The target is an ArsR family transcriptional regulator from Desulfovibrionaceae.

Target sequence: MAEKKGFDPDKLRTLIENGKTFSEIKDELDIAPATLKSHLLKLIQLDGKVYEIPEMGTRSFNPKVTKNGLKLSKQKVDALGFTEGKQVKIEKIADGEIKITQLD

Starting minibinder sequence: NNEEPVPLSDEQARAVAMIAIDLLYDHIMENGLENELIIVVDFDLGDGYILRIVLDKRAKEIRIRLFRVIPN

Every structure and binding outcome described here is predicted by computation, and none is measured.

What does changing the binder's R to N at position 65, in strand 4, do? Predicted binding stays about level. Either side chain rests against the target's E97, so the positive charge seems dispensable. Only rounds that bring an improvement are carried forward, and the starting sequence remains the working design.

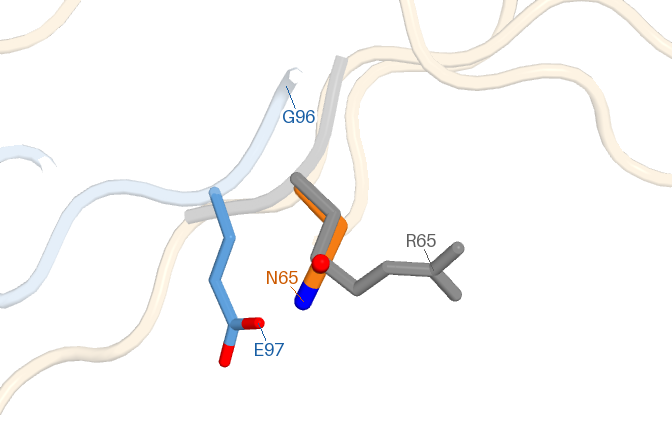
R to N at position 65 beside target G96 and E97, with the old side chain gray, the new one orange and target residues blue. Each close-up shows one of several predicted models, with close polar atoms joined by dashes; the discussion ignores those that don't recur across predictions.

How does I to F at position 62, in the same strand, fare? It underperforms in silico. Phenylalanine keeps isoleucine's contacts with target L80, F82 and I100 and the backbone hydrogen bond to I100. The contacts do not explain the loss, though a rigid ring may fit this hydrophobic patch less comfortably.

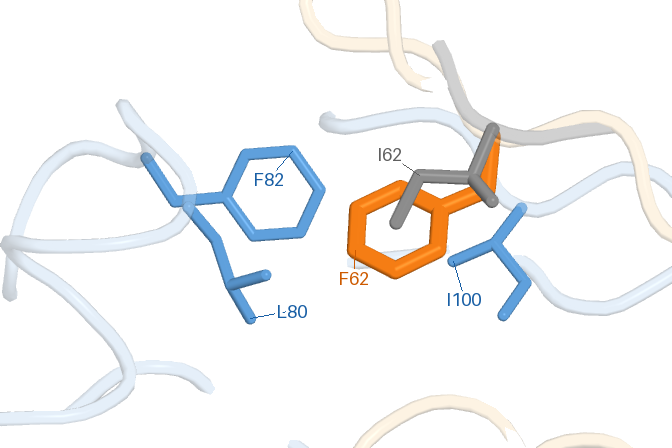
I to F at position 62, with target L80, F82 and I100.

What comes of L to E at position 45, in strand 2? The variant is a poorer predicted binder. Leucine lies against target S38, L41 and K42, with a backbone hydrogen bond to K42, whereas glutamate holds no lasting contact. The salt bridge from binder D47 to target K42 also disappears. This site probably needs a nonpolar side chain, despite the nearby lysine.

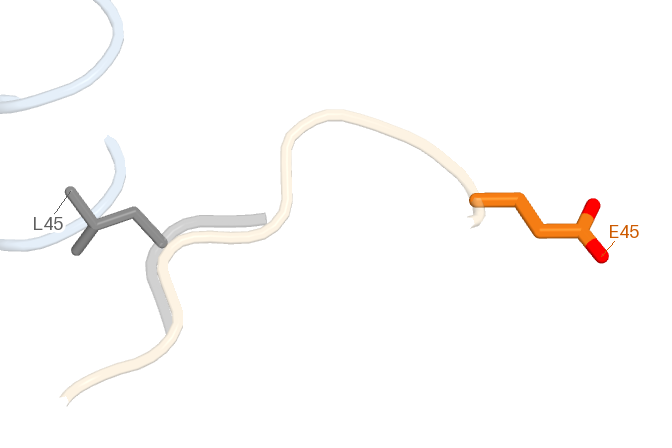
L to E at position 45, with the old binder laid onto the new pose.

What happens with Q to M at position 12, R to Q at position 14 and Y to H at position 25 in the helix, plus I to V at position 64 in strand 4? The combination outperforms the start in silico and becomes the working design. M12 stays against target I44 and G48 but gives up a hydrogen bond to the I44 backbone. Position 14 shifts from target V65 to I90, and H25 keeps target K76 while leaving Q75 and A79. V64 retains the backbone bond to target I98 without the packing on I98 and I100.

Elsewhere, binder L8 reaches target I98, and binder L51 and L66 reach target L41, while binder V16 and L45 lose some packing. Rearranged hydrophobic contact may account for the gain, but no single substitution can be credited.

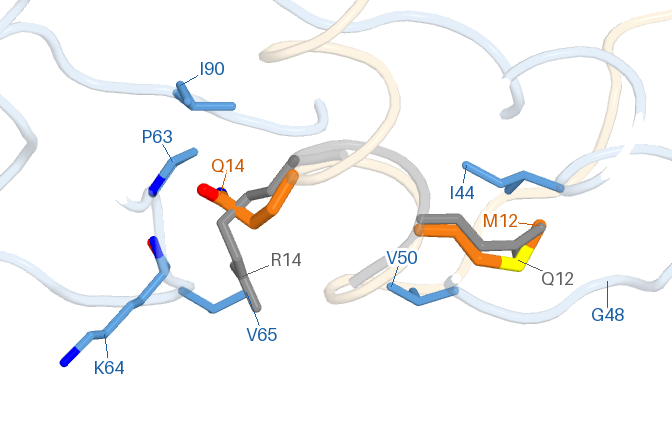
Q to M at position 12 and R to Q at position 14, with target I44, G48, V65 and I90.

How do D to R at position 22, in the helix, and D to N at position 44, in strand 2, affect the design? Together they underperform in silico. D22 lies against target K37 and forms a salt bridge with K76; arginine instead touches target M56 and hydrogen-bonds to its backbone. N44 only grazes target K4, where aspartate had no stable partner. Reversing a charge beside lysines is the likelier cause, though it is not isolated.

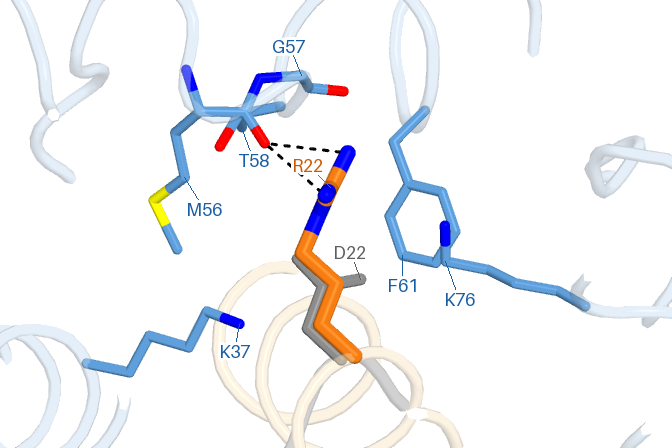
D to R at position 22, with target K37, M56 and K76.

What about N to I at position 2, M to Q at position 12, A to G at position 17 and V to I at position 64? This set gives a poorer predicted binder. Position 2, in strand 1, stays off the interface. Q12 regains its bond to the target's I44 backbone, and I64 its packing on target I98 and I100. In the helix, G17 only brushes target I90 and I100, which alanine sat against. Binder L8, I19 and Y49 also lose contacts, and the cause cannot be assigned.

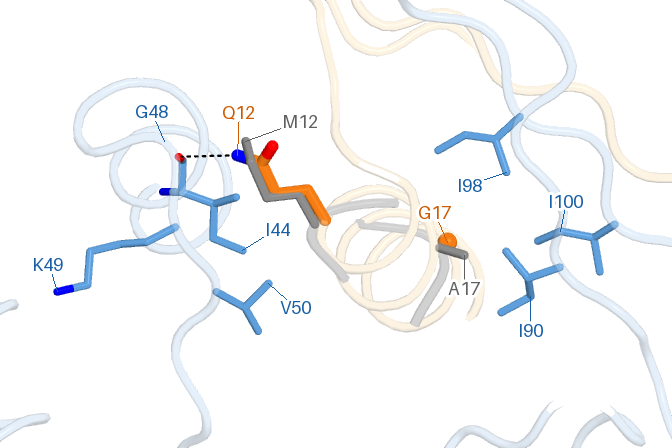
M to Q at position 12 and A to G at position 17, with target I44, G48, I90 and I100.

Does S to T at position 9, in the loop before the helix, matter? It makes little predicted difference and is not kept. Both small polar residues merely skim target K92, so the added methyl group probably has little to engage.

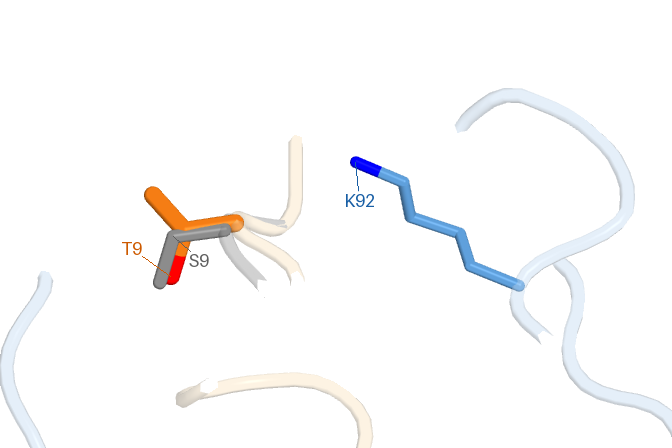
S to T at position 9, beside target K92.

Where do two helix substitutions, E to H at position 11 and L to A at position 23, lead? The pair underperforms in silico. Histidine touches target V50 just as glutamate does, but alanine loses leucine's contact with target K37, as does binder I19. Position 23 may need enough length to reach the nonpolar stem of that lysine.

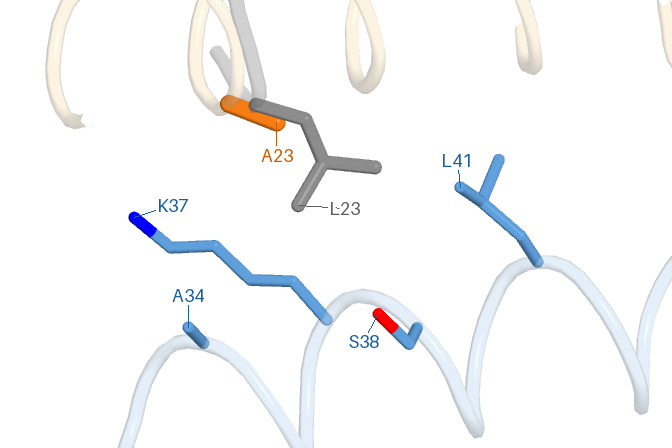
L to A at position 23, with target K37, S38 and L41.

What is the effect of S to E at position 9, M to F at position 18, I to V at position 19 and L to M at position 55? The result is a poorer predicted binder. In the helix, F18 trades target F61 for P63, V65 and L70, while the shorter V19 keeps target L40 and L41 but loses K37 and M56. Position 9 still skims target K92, and position 55, in strand 3, still meets L80. The helix changes are plausible causes, but neither is tested alone.

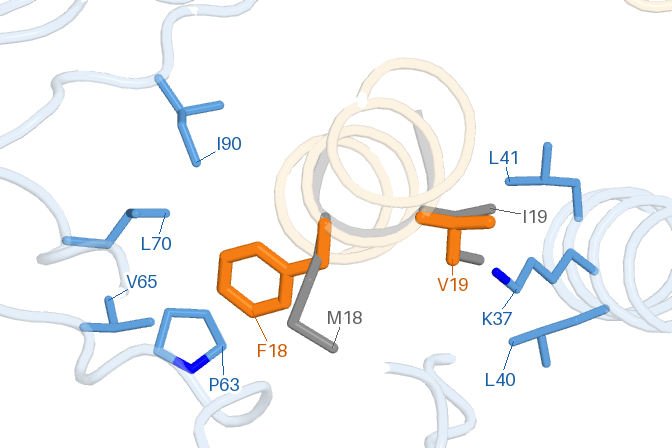
I to V at position 19 and M to F at position 18, with target K37, L40, L41, P63, V65 and L70.

How does V to F at position 64 compare with the working design? It underperforms in silico. The ring adds packing on target I98 and I100 and keeps the backbone bond, yet binder L8, Q14 and A17 lose their contacts with target I98, I90 and I100, respectively. An aromatic group here may crowd out its neighbors.

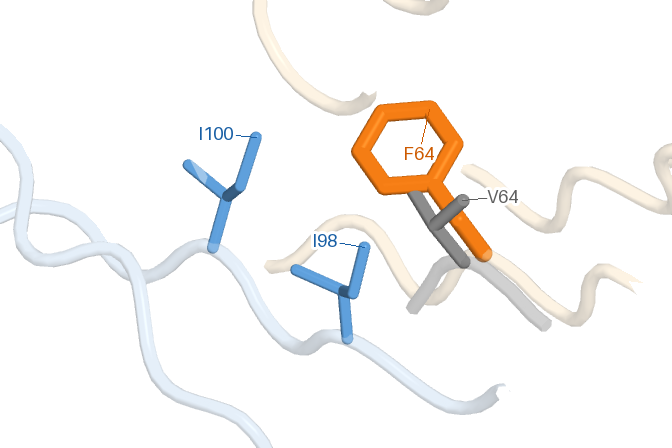
V to F at position 64, with target I98 and I100.

What follows from E to D at position 61 and I to Y at position 62, both in strand 4? They make a poorer predicted binder. Glutamate rests on target K99 and T101, whereas the shorter aspartate hardly reaches the target. Tyrosine keeps isoleucine's partners and adds a hydrogen bond to the target's L80 backbone, but binder K60 loses its backbone bond to target Q102. As with phenylalanine, a ring at position 62 may fit badly.

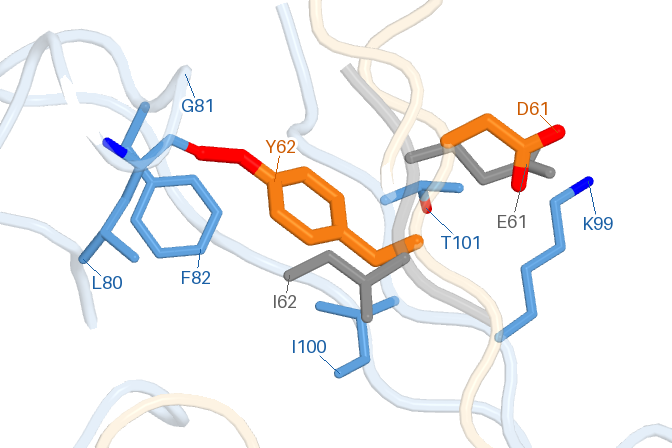
I to Y at position 62 and E to D at position 61, with target L80, F82, K99, I100 and T101.

How does the design respond to A to G at position 13 and A to R at position 15, in the helix? In silico, it underperforms. A13 nestles against target K92 and I98, while glycine makes only faint contact with I90 and I98. R15 keeps target V50 and adds I44, but binder I19 leaves target L40. Lost packing, glycine's flexibility or arginine's bulk could each contribute.

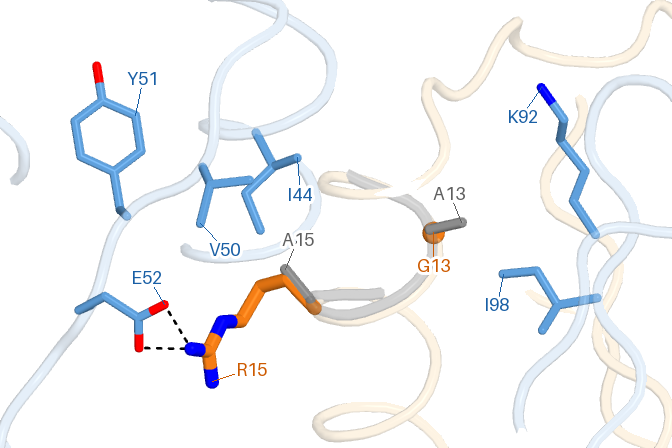
A to R at position 15 and A to G at position 13, with target I44, V50, K92 and I98.

And A to L at position 15 on its own? This is a poorer predicted binder too. Leucine meets target I44 in place of V50, and binder L66 slips off target L41 as binder V16 and L45 settle onto it. Taken with the arginine round, this suggests that position 15 suits a small residue.

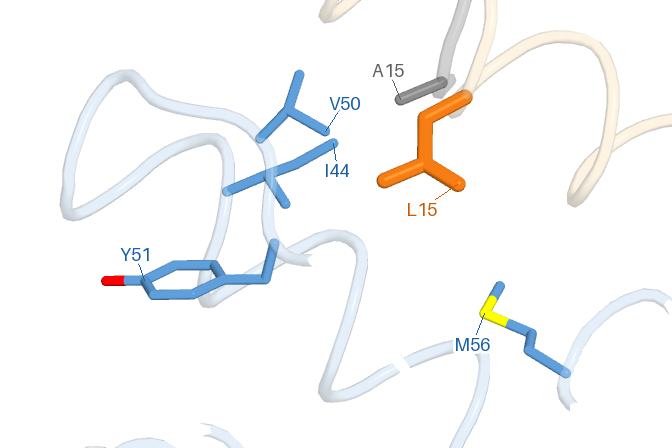
A to L at position 15, with target I44 and V50.

What if Q to R at position 14 and V to I at position 64 restore two starting residues? The variant ties with the working design in silico and is set aside. Arginine loosens the contact with target I90, while isoleucine recovers packing on target I98 and I100. Unless these effects cancel, the earlier gain probably owes more to binder M12 or H25.

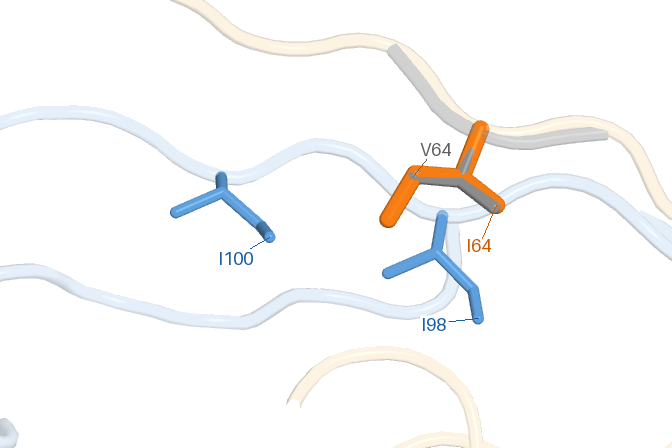
V to I at position 64, with target I98 and I100.

What does L to M at position 23, in the helix, bring? It yields a better predicted binder, and M23 joins the working design. Methionine keeps leucine's contact with target K37 and extends to L41. Binder V16 and L45 also gain target L41 as binder L51 and L66 leave it, and binder I19 leaves target K37. Similar shifts occur in poorer variants, so the reach of the flexible, nonpolar methionine is the likelier explanation. That also fits the loss in the round with alanine here.

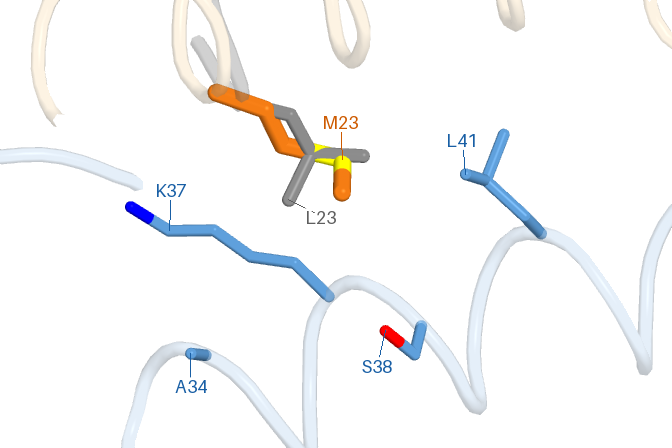
L to M at position 23, with target K37 and L41.

How do A to G at position 17 and L to F at position 66 fare together? They outperform the working design in silico, and both are carried forward. In strand 4, F66 keeps the backbone bond to target G96 and adds packing on L41 and Q45. G17 gives up alanine's close contact with target I90 and I100, and binder D10 loses its salt bridge to target K92. The ring's added surface plausibly outweighs these losses, although neither substitution is isolated.

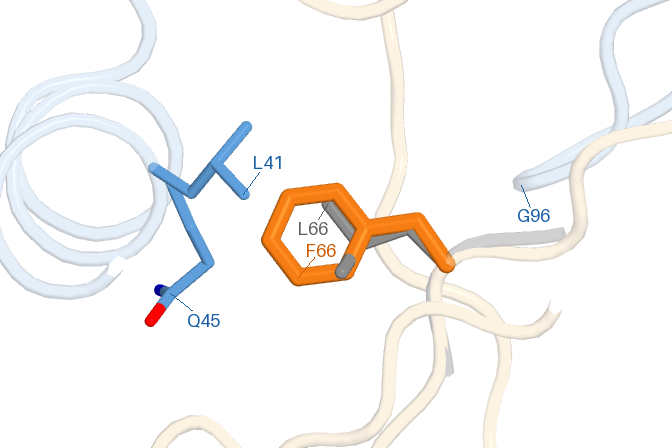
L to F at position 66, with target L41, Q45 and G96.

What results from Q to E at position 14, H to Y at position 25, V to A at position 40 and R to L at position 63? Predicted binding is essentially unchanged, so none is kept. E14 loses the hydrogen bond to the target's I90 backbone, Y25 spreads from target K76 onto Q75 and A79, and position 40, in strand 2, stays off the interface. In strand 4, L63 replaces a like charge near target K99 with packing, and binder E61 gains a salt bridge to that lysine. Gains and losses may balance.

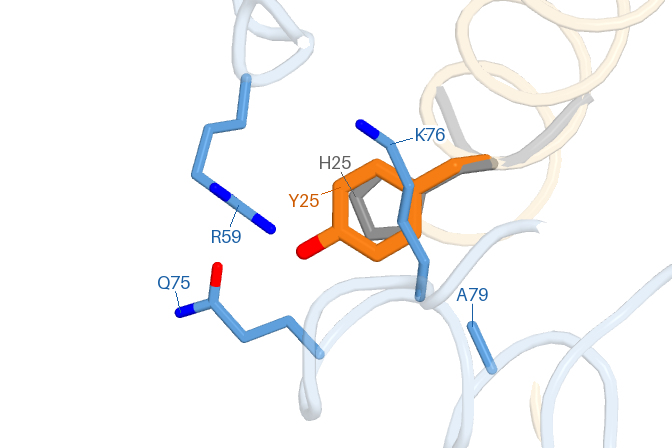
H to Y at position 25, with target Q75, K76 and A79.

How does D to G at position 47, in a loop, turn out? It draws level in silico, and D47 stays. Glycine gives up the salt bridge with target K42 and scarcely touches it, suggesting that this charge pair contributes little.

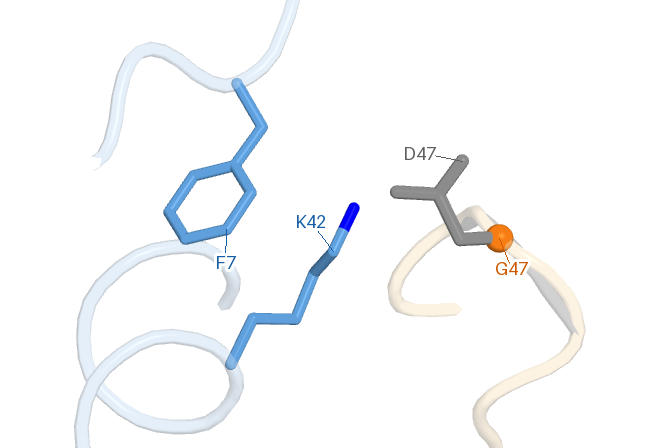
D to G at position 47, with target F7 and K42.

What do G to M at position 17, I to V at position 19, K to Y at position 57 and F to L at position 66 do? They produce a far poorer predicted binder. M17 presses on target I98 and I100, which glycine only brushed, and Y57, in a loop, keeps lysine's contacts with target A79, L80 and G81. V19 loses target M56, and L66 loses target L41 and Q45. Binder Q14 also loses its bond to the target's I90 backbone, and binder I28 leaves target A79. Bulk at position 17 may shift the helix while the smaller residues thin the packing, but these effects cannot be separated.

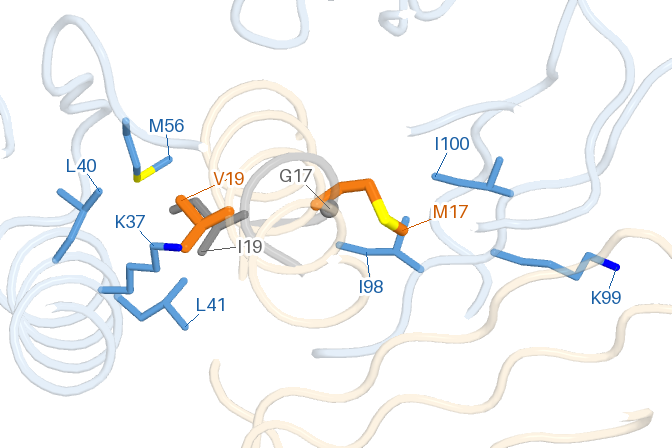
I to V at position 19 and G to M at position 17, with target L40, L41, M56, I98 and I100.

The best design overall carries M12, Q14, G17, M23, H25, V64 and F66, and is a far better predicted binder than the start.

Final sequence: NNEEPVPLSDEMAQAVGMIAIDMLHDHIMENGLENELIIVVDFDLGDGYILRIVLDKRAKEIRVRFFRVIPN

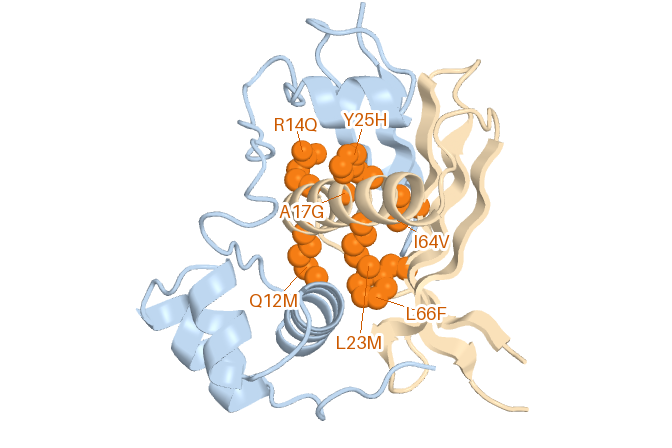
The final complex, with the target pale blue, the binder pale orange and side chains that differ from the start as orange spheres.

The predictions favor a binder that pairs strand 4 with the target's backbone at G96, I98, I100 and Q102 and lays a largely nonpolar helix face alongside. Around target L41, they favor substantial hydrophobic side chains: binder M23 and L45 most directly, and I19 and F66 on the evidence of combined substitutions. They also appear to favor an acidic residue at position 22, near target K37 and K76. Elsewhere on the binder, size seems to matter, with isoleucine at 62, valine or isoleucine at 64, alanine at 13 and 15, and a small residue at 17.

Binder positions 9, 47 and 65 tolerate the single substitutions tried. The predictions disfavor aromatic rings at 62 and 64, bulk at 15 and glutamate at 45, and probably also a positive charge at 22 and shorter side chains at 19 and 23.